Mutating a nanobody against a bacterial methyltransferase

The target is a bacterial methyltransferase FkbM domain-containing protein: MTIDAYLAGERIAATRVRFVKIDVEGFEFEVIRGMPLVLEARPLVVTEFSPVYMRRSGVDPAGFLWFFGSRGYRPYRIRHRALTRVEPRELEVSVTNENVFWKE

The starting nanobody, numbered sequentially along its chain, is: DVQLVESGGGSVQAGGSLRLSCAASGKTSSIIILGWFRQAPGKEREGVAAGNTRRGNTYYADSVKGRFTVSLDNAENTVYLQMNSLKPEDTALYYCAAELAYGGGGNPDSFYDYWGQGTQVTVSS

Here is the predicted structure of the unmutated complex.
């Protein structure tokens, strides 16, 4: 069951979702594909991002970044207790696993 | 189902311009993103530009910012790509792609649900 389908079944407007954290140990792509209506409401989204793990799982890191960017999202990371914008290319070539904060 | 048909490809000298068109037909009211991808021989497919049909915002790959402009005609269900200051490295097969509000009809390894067959752009030096 997708997130959009669940909310519709509960008669909860997607616009009421303001924060989404996706912590599904490698299934992030499948989860985000199931919430296009939630994402149109522009909640803050947190995902893990690891290009190494993504490539091992058959997920293109550049495609993952494009998914958010084409929806108007920009990636951030926490530096010094604040969200700091990061360039998608820097994330794409990273060899580490980190949490990425997606917001407009 | 959505069908996407690209047109406007061709050959041009470096520094020249081309305008690509992509007409969408079928269940087009569900489209939320229309975009352009390209694939050069021996390279992976990459995003070029995209437009959100509902919010109107646009998004570009860094390599084309300032040179390419995406525009949408929602009345005609058509997305355009104006390509200016073309370079030989822009040579590729250009695909139109669509993402639907209610997805799940496309390739599970792709973020876009429907794809066109592509139109060739060749930029000679």
């Amino acid at each position: 069951m997708t997130i959009d389908a669940y909310l519709a079944g509960e008669r909860i407007a997607a616009t009421r979702v303001r924060f989404v954290k996706i912590d599904v140990e490698g299934f992030e792509f499948e989860v985000i594909r199931g919430m296009p209506l939630v994402l149109e409401a522009r909640p803050l989204v947190v995902t893990e991002f690891s290009p190494v793990y993504m490539r091992r799982s058959g997920v293109d890191p550049a495609g993952f970044l494009w998914f958010f960017g084409s929806r108007g999202y920009r990636p951030y990371r926490i530096r010094h207790r604040a969200l700091t914008r990061v360039e998608p290319r820097e994330l794409e070539v990273s060899v580490t696993n980190e949490n990425v904060f997606w917001k407009e | 189902d959505v069908q996407l048909v690209e047109s406007g490809g061709g050959s041009v000298q470096a520094g020249g311009s081309l305008r690509l068109s992509c007409a969408a037909s079928g269940k087009t009211s569900s489209i939320i993103i229309l975009g352009w991808f390209r694939q050069a021989p021996g390279k992976e497919r990459e995003g070029v530009a995209a437009g959100n049909t509902r919010r109107g915002n646009t998004y570009y790959a860094d390599s084309v910012k300032g040179r390419f402009t995406v525009s949408l005609d929602n009345a005609e269900n058509t997305v355009y790509l104006q390509m200016n200051s073309l370079k030989p490295e822009d040579t590729a097969l250009y695909y139109c792609a669509a993402e639907l509000a209610y997805g799940g009809g496309g390739n599970p390894d792709s973020f876009y649900d429907y794809w066109g067959q592509g139109t060739q752009v060749t930029v000679s030096s």

All structures and binding outcomes here are computed predictions, and none has been measured.

1. The first design combines Y59L in CDR2 with S110N in CDR3. Y59 lies against target W66, G69 and S70, while S110 makes a backbone hydrogen bond to target R33. Carrying both, the binder is unchanged in predicted binding, and the starting design stays. L59 keeps the same partners, suggesting that this patch does not require a ring. N110 only grazes target F29 and R33.

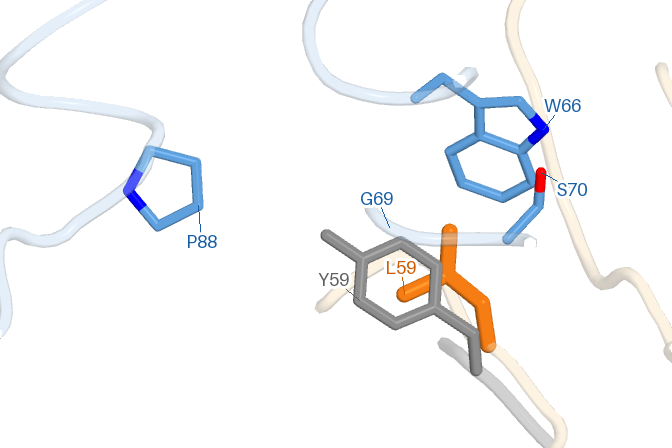
Y59L beside target W66, G69 and S70, with the old side chain gray, the new one orange and target residues blue. The close-ups each come from a single predicted structure, whose polar contacts are dashed; the description keeps to bonds found in a majority of the models.

2. Next come A50Y in CDR2 and G104L in CDR3. A50 lightly touches target W66 and S70, and G104 brushes target R33. The result is expected to be a weaker binder than the best design so far and is dropped. No reliable pose emerges. Both mutations add considerable bulk, so crowding at either site is plausible.

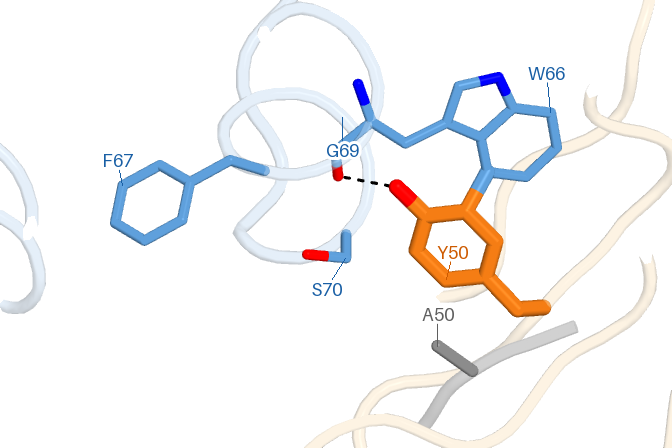
A50Y with target W66, F67, G69 and S70.

3. E99M and S110T both alter CDR3, where E99 forms a salt bridge with target R71 and S110 bonds through its backbone to target R33. In the prediction, the binder ends up binding worse, and the pair is discarded. Its placement is uncertain. Methionine cannot replace the charge pairing, but the branched threonine could also be responsible.

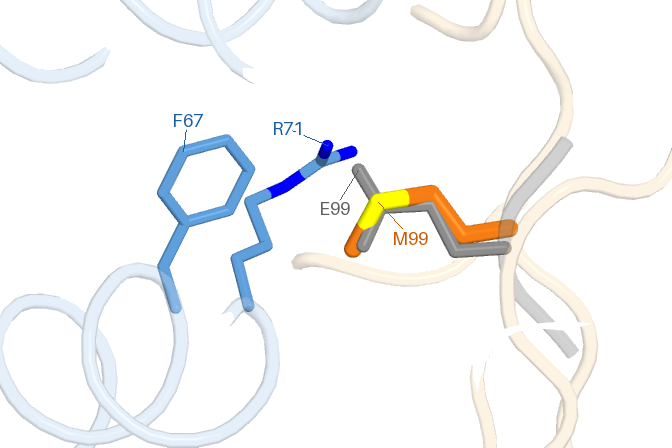
E99M with target F67 and R71.

4. G103P replaces a CDR3 glycine that has no lasting contact with the target. In a word, the predicted effect is neutral, and glycine stays. P103 skims target T2, R33, G34 and P36. The loop apparently tolerates a stiffer backbone here without gaining useful packing.

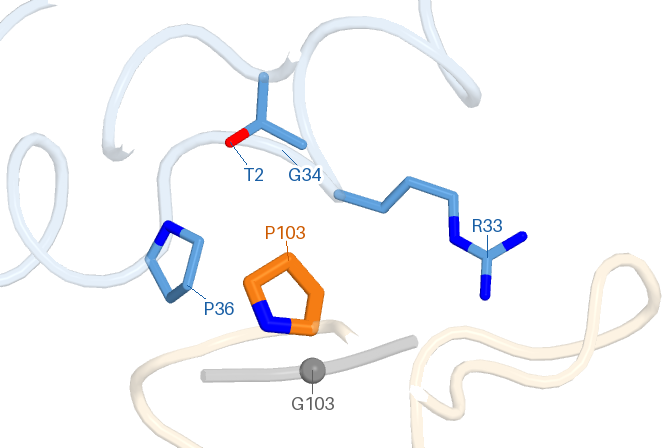
G103P with target T2, R33, G34 and P36.

5. D109W changes another CDR3 residue with no steady partner. The prediction places it above the best design so far, and it is kept. W109 hydrogen-bonds to target D60 and rests on D60, A62, G63 and W66. The indole offers a broad surface and a hydrogen-bond donor, which probably suit this acidic site better than aspartate does. Elsewhere, binder Y102 engages target D4 and P36, while binder N52 loses its bond to target E40.

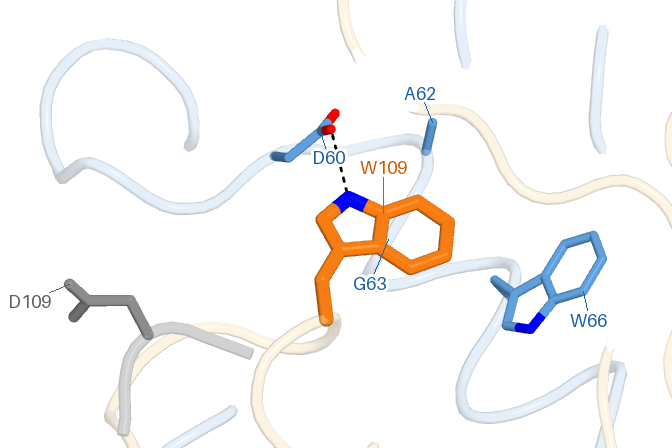
D109W with target D60, A62, G63 and W66, the old binder overlaid on the new pose.

6. This design pairs I32Y in CDR1 with A50V. I32 now only brushes target R71, and A50 sits against target W66. Following these mutations, predicted binding is enhanced, and both are carried forward. Y32 lies against target E40 and R71, and V50 reaches target S70 as well as W66. Each seems to fill spare room, though their contributions cannot be separated.

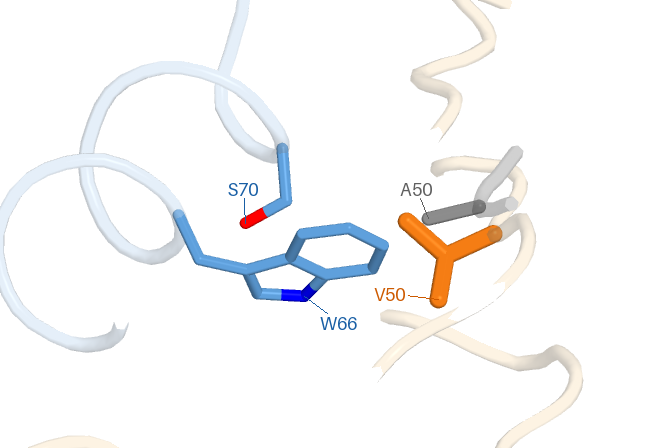
A50V with target W66 and S70.

7. W109D restores aspartate in place of the tryptophan that contacts target D60, A62, G63 and W66. Carrying it, the binder is impaired in predicted binding, so W109 stays. D109 finds no stable partner, and binder G104 loses a backbone hydrogen bond to target R33. In this setting, the tryptophan's contacts appear to matter.

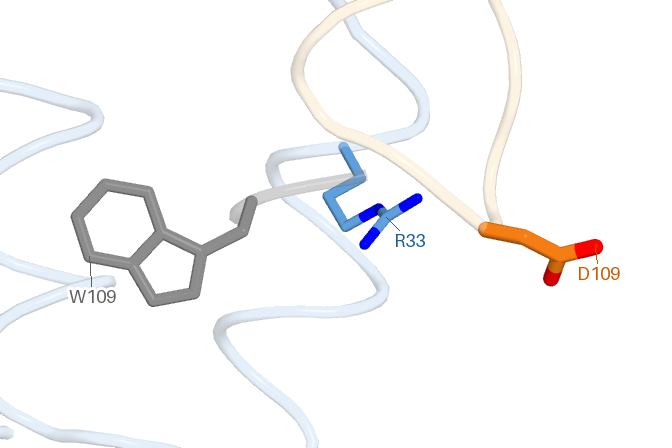
W109D with target R33, the old binder overlaid on the new pose.

8. G103P and W109D are now combined. G103 grazes target R33, and W109 occupies the patch around target D60. The result is expected to be a far weaker binder than the best design so far and is set aside. D109 again lacks a partner, P103 only brushes target P36, and binder G104 and F111 lose contacts with target R33. The drop exceeds that for W109D alone, suggesting that proline adds a cost in this background.

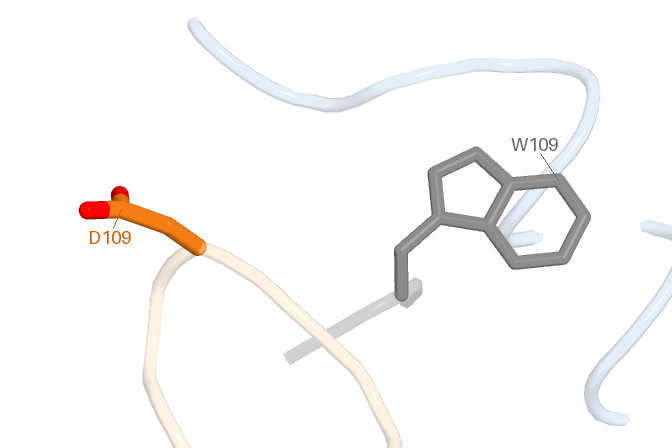
W109D, with the old binder overlaid on the new pose and no target residue near enough to draw.

9. I33H changes a CDR1 isoleucine that rests against target S70 and R71. The binder ends up binding far worse in the prediction, and I33 stays. No dependable pose is found, so contacts cannot explain the loss. The polar ring may fit poorly with the loops as they stand.

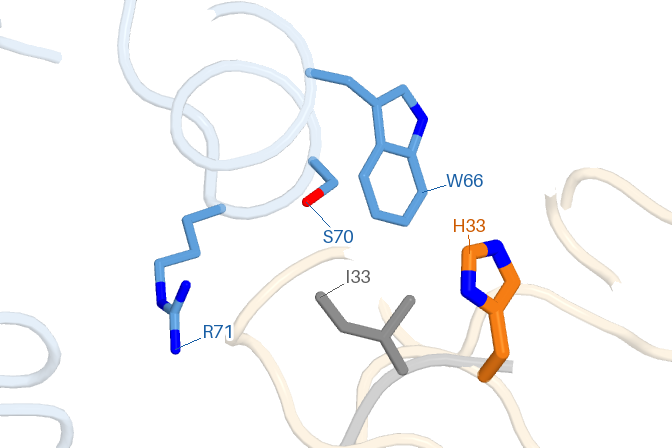
I33H with target W66, S70 and R71.

10. This design combines I33H, T53V, G103P and W109D. I33 contacts target S70 and R71, G103 grazes target R33, W109 covers the target's D60 patch, and T53 in CDR2 has no steady partner. The predicted verdict is better, and all four are kept. H33 retains the isoleucine's partners, P103 settles against target R33, and binder L100 gains a backbone hydrogen bond to that arginine. V53 makes no lasting contact, and D109 merely brushes target G58. These contacts do not fully explain why mutations that fared poorly before succeed together. The loops may adjust jointly, and no single mutation can take the credit.

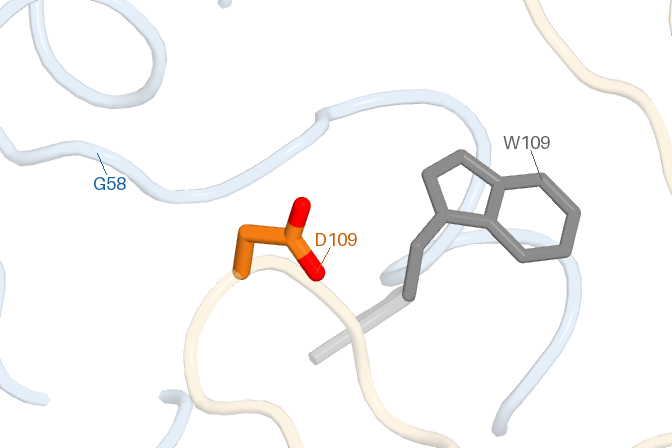
W109D with target G58, the old binder overlaid on the new pose.

11. The next mutations are Y32H, Y102F, D109E and F111H. Y32 hydrogen-bonds to target E40, and Y102 in CDR3 to target D4. D109 grazes target G58, while F111, also in CDR3, nestles among target F29, V59, G63, F64 and F67. The prediction places this design far below the best so far, and it is dropped. H32 keeps its bond but loses its packing, F102 lacks the hydroxyl for target D4, and E109 makes only glancing contacts. H111 loses target V59, G63 and F64, plausibly because a polar ring suits this hydrophobic pocket poorly. Any of these changes could contribute.

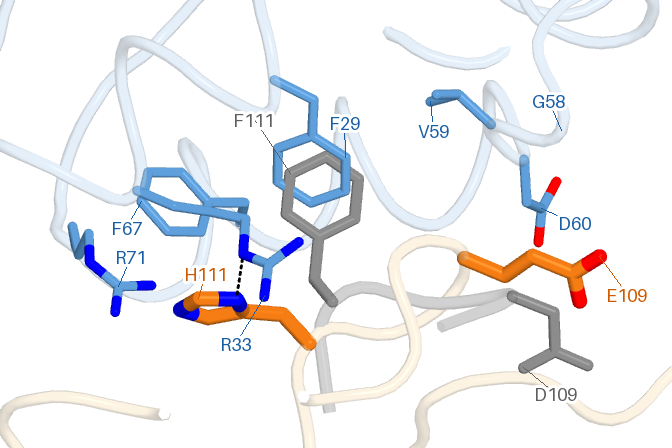
F111H and D109E with target F29, R33, G58, V59, D60 and F67.

12. A101L and P108A both lie in CDR3. A101 lightly touches target R33 and P36, and P108 has no steady partner. Following the pair, predicted binding is enhanced, and both are retained. L101 packs against target P36, and binder R54 gains a salt bridge to target E40. Leucine plausibly suits the nonpolar proline ring, although A108, still without a partner, could help through loop shape.

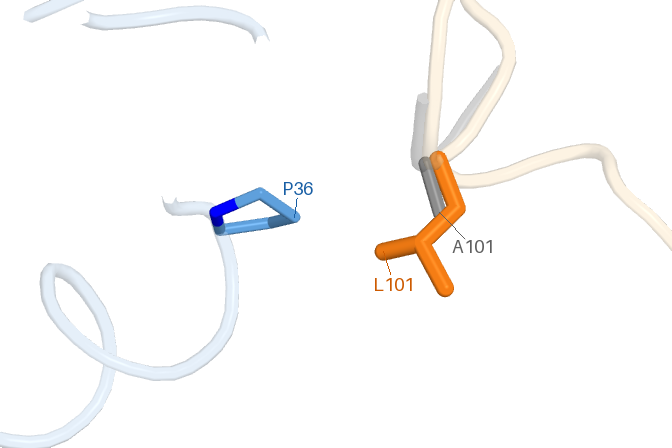
A101L with target P36.

13. Y32K is paired with S110T. Y32 bonds to target E40 and lies against E40 and R71, while S110 grazes target F29. Carrying both, the binder is severely impaired in predicted binding, and neither is kept. K32 forms a salt bridge with target E40 but loses the ring's packing, and T110 has no lasting contact. The charge pair may be a poor substitute for an aromatic surface, though S110T also appeared in the weaker design 3.

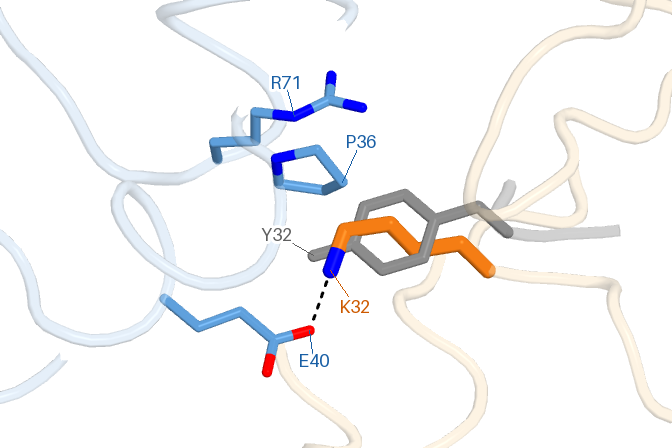
Y32K with target P36, E40 and R71.

14. V50I accompanies Y102T. V50 rests on target W66, and Y102 bonds to target D4 while covering D4, G34 and P36. The result is expected to be a much weaker binder than the best design so far and is discarded. I50 still contacts target W66, but T102 only brushes target P36, and binder L100 and F111 lose their backbone bonds to target R33. The shortened side chain at 102 is the likelier cause, though it is not isolated.

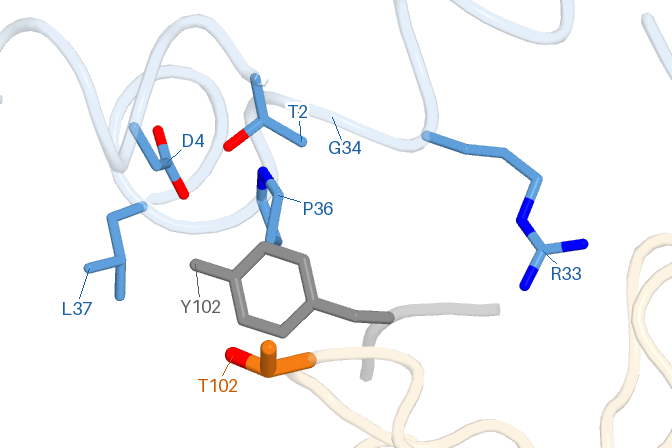
Y102T with target D4, R33, G34 and P36.

15. Y102R alone replaces the tyrosine that contacts target D4, G34 and P36. The binder ends up binding worse in the prediction, so Y102 stays. Despite its positive charge, R102 does not pair with target D4 and only skims target R33 and P36. The bond from binder L100 to target R33 and the bridge from binder R54 to target E40 also disappear. This site seems to want a ring and a hydroxyl together, consistent with the phenylalanine and threonine designs.

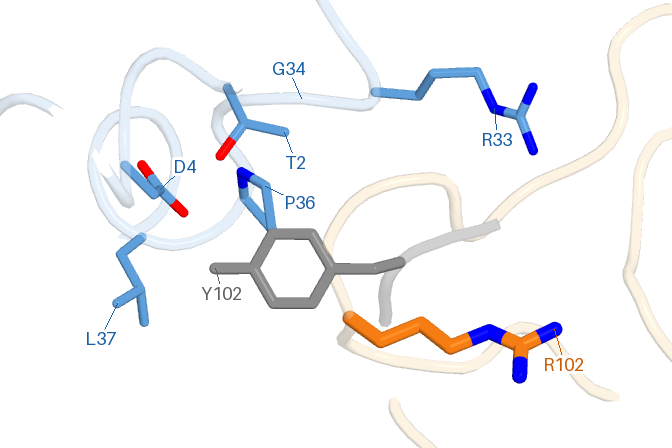
Y102R with target D4, R33, G34 and P36.

16. F111W and D113Y alter the end of CDR3. F111 fills the hydrophobic pocket beside target F29 and F64, and D113 forms a salt bridge with target R33. The predicted verdict is far worse, and the pair is dropped. The pose shifts, leaving W111 against target R33, P36, F67 and R71, and Y113 without a steady partner. Tryptophan may be too large for the pocket, but the lost salt bridge could matter as much.

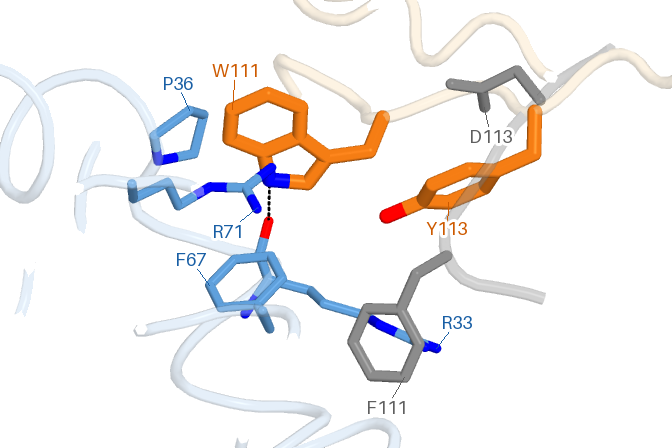
F111W and D113Y with target R33, P36, F67 and R71, the old binder overlaid on the new pose.

17. R55T and Y59H both change CDR2. R55 forms a salt bridge with target E40, close to the like-charged target R42, and Y59 lies on target W66, G69 and S70. The prediction places this design below the best so far, and it is not kept. H59 preserves the packing and adds a hydrogen bond to the backbone of target G69, whereas T55 only grazes target E40. Since position 59 also accepted leucine, the missing salt bridge is the likelier cause.

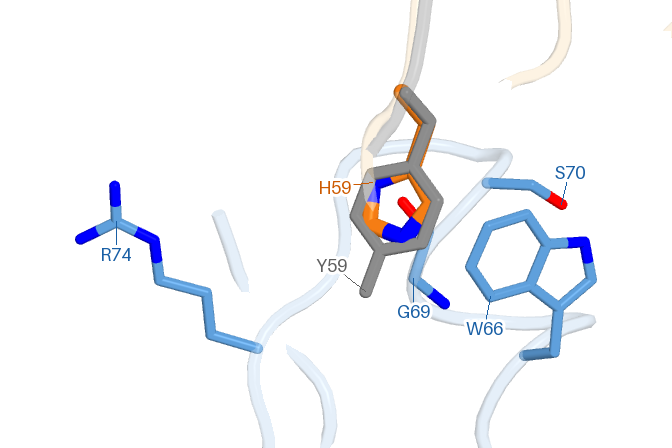
Y59H with target W66, G69, S70 and R74.

The best design overall is design 12, which differs from the start by I32Y, I33H, A50V, T53V, A101L, G103P and P108A. Its interface is modelled with confidence, and it is predicted to bind far better than the starting nanobody: DVQLVESGGGSVQAGGSLRLSCAASGKTSSIYHLGWFRQAPGKEREGVAVGNVRRGNTYYADSVKGRFTVSLDNAENTVYLQMNSLKPEDTALYYCAAELLYPGGGNADSFYDYWGQGTQVTVSS

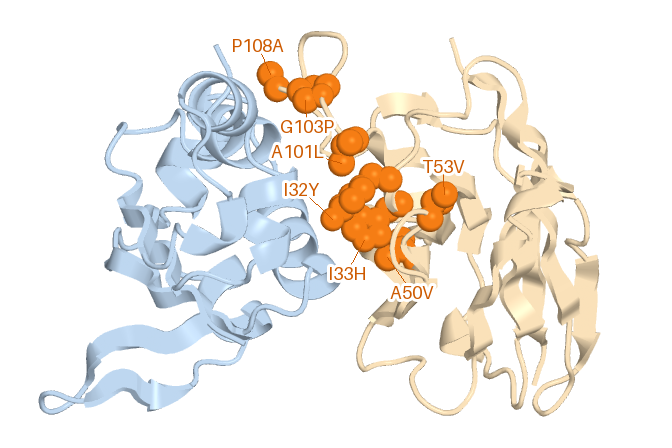
The final complex, with the target pale blue, the binder pale orange and side chains that differ from the start shown as orange spheres.

The predictions favor a binder that covers the target's helical surface with fitted rings and nonpolar side chains. Phenylalanine at binder position 111 fills the pocket lined by target F29, V59, G63, F64 and F67. Tyrosine at 102 spans target D4 to P36, with leucine at 101 alongside, and tyrosine at 32 meets target E40 and R71. Binder F37, V50, Y59 and Y112 surround target W66, with position 59 appearing tolerant of substitution.

Charged partners complete the modelled interface: binder R54 and R55 for target E40, binder E99 for target R71, and binder D113 for target R33, which also bonds to the CDR3 backbone. The predictions argue against replacing Y102 and, less directly because the mutations came in groups, against replacing Y32 or F111, removing these salt bridges, or placing tyrosine at 50 or threonine at 110. The preferred residues at binder positions 33, 103 and 109 depend on the rest of the sequence and are best judged in combination.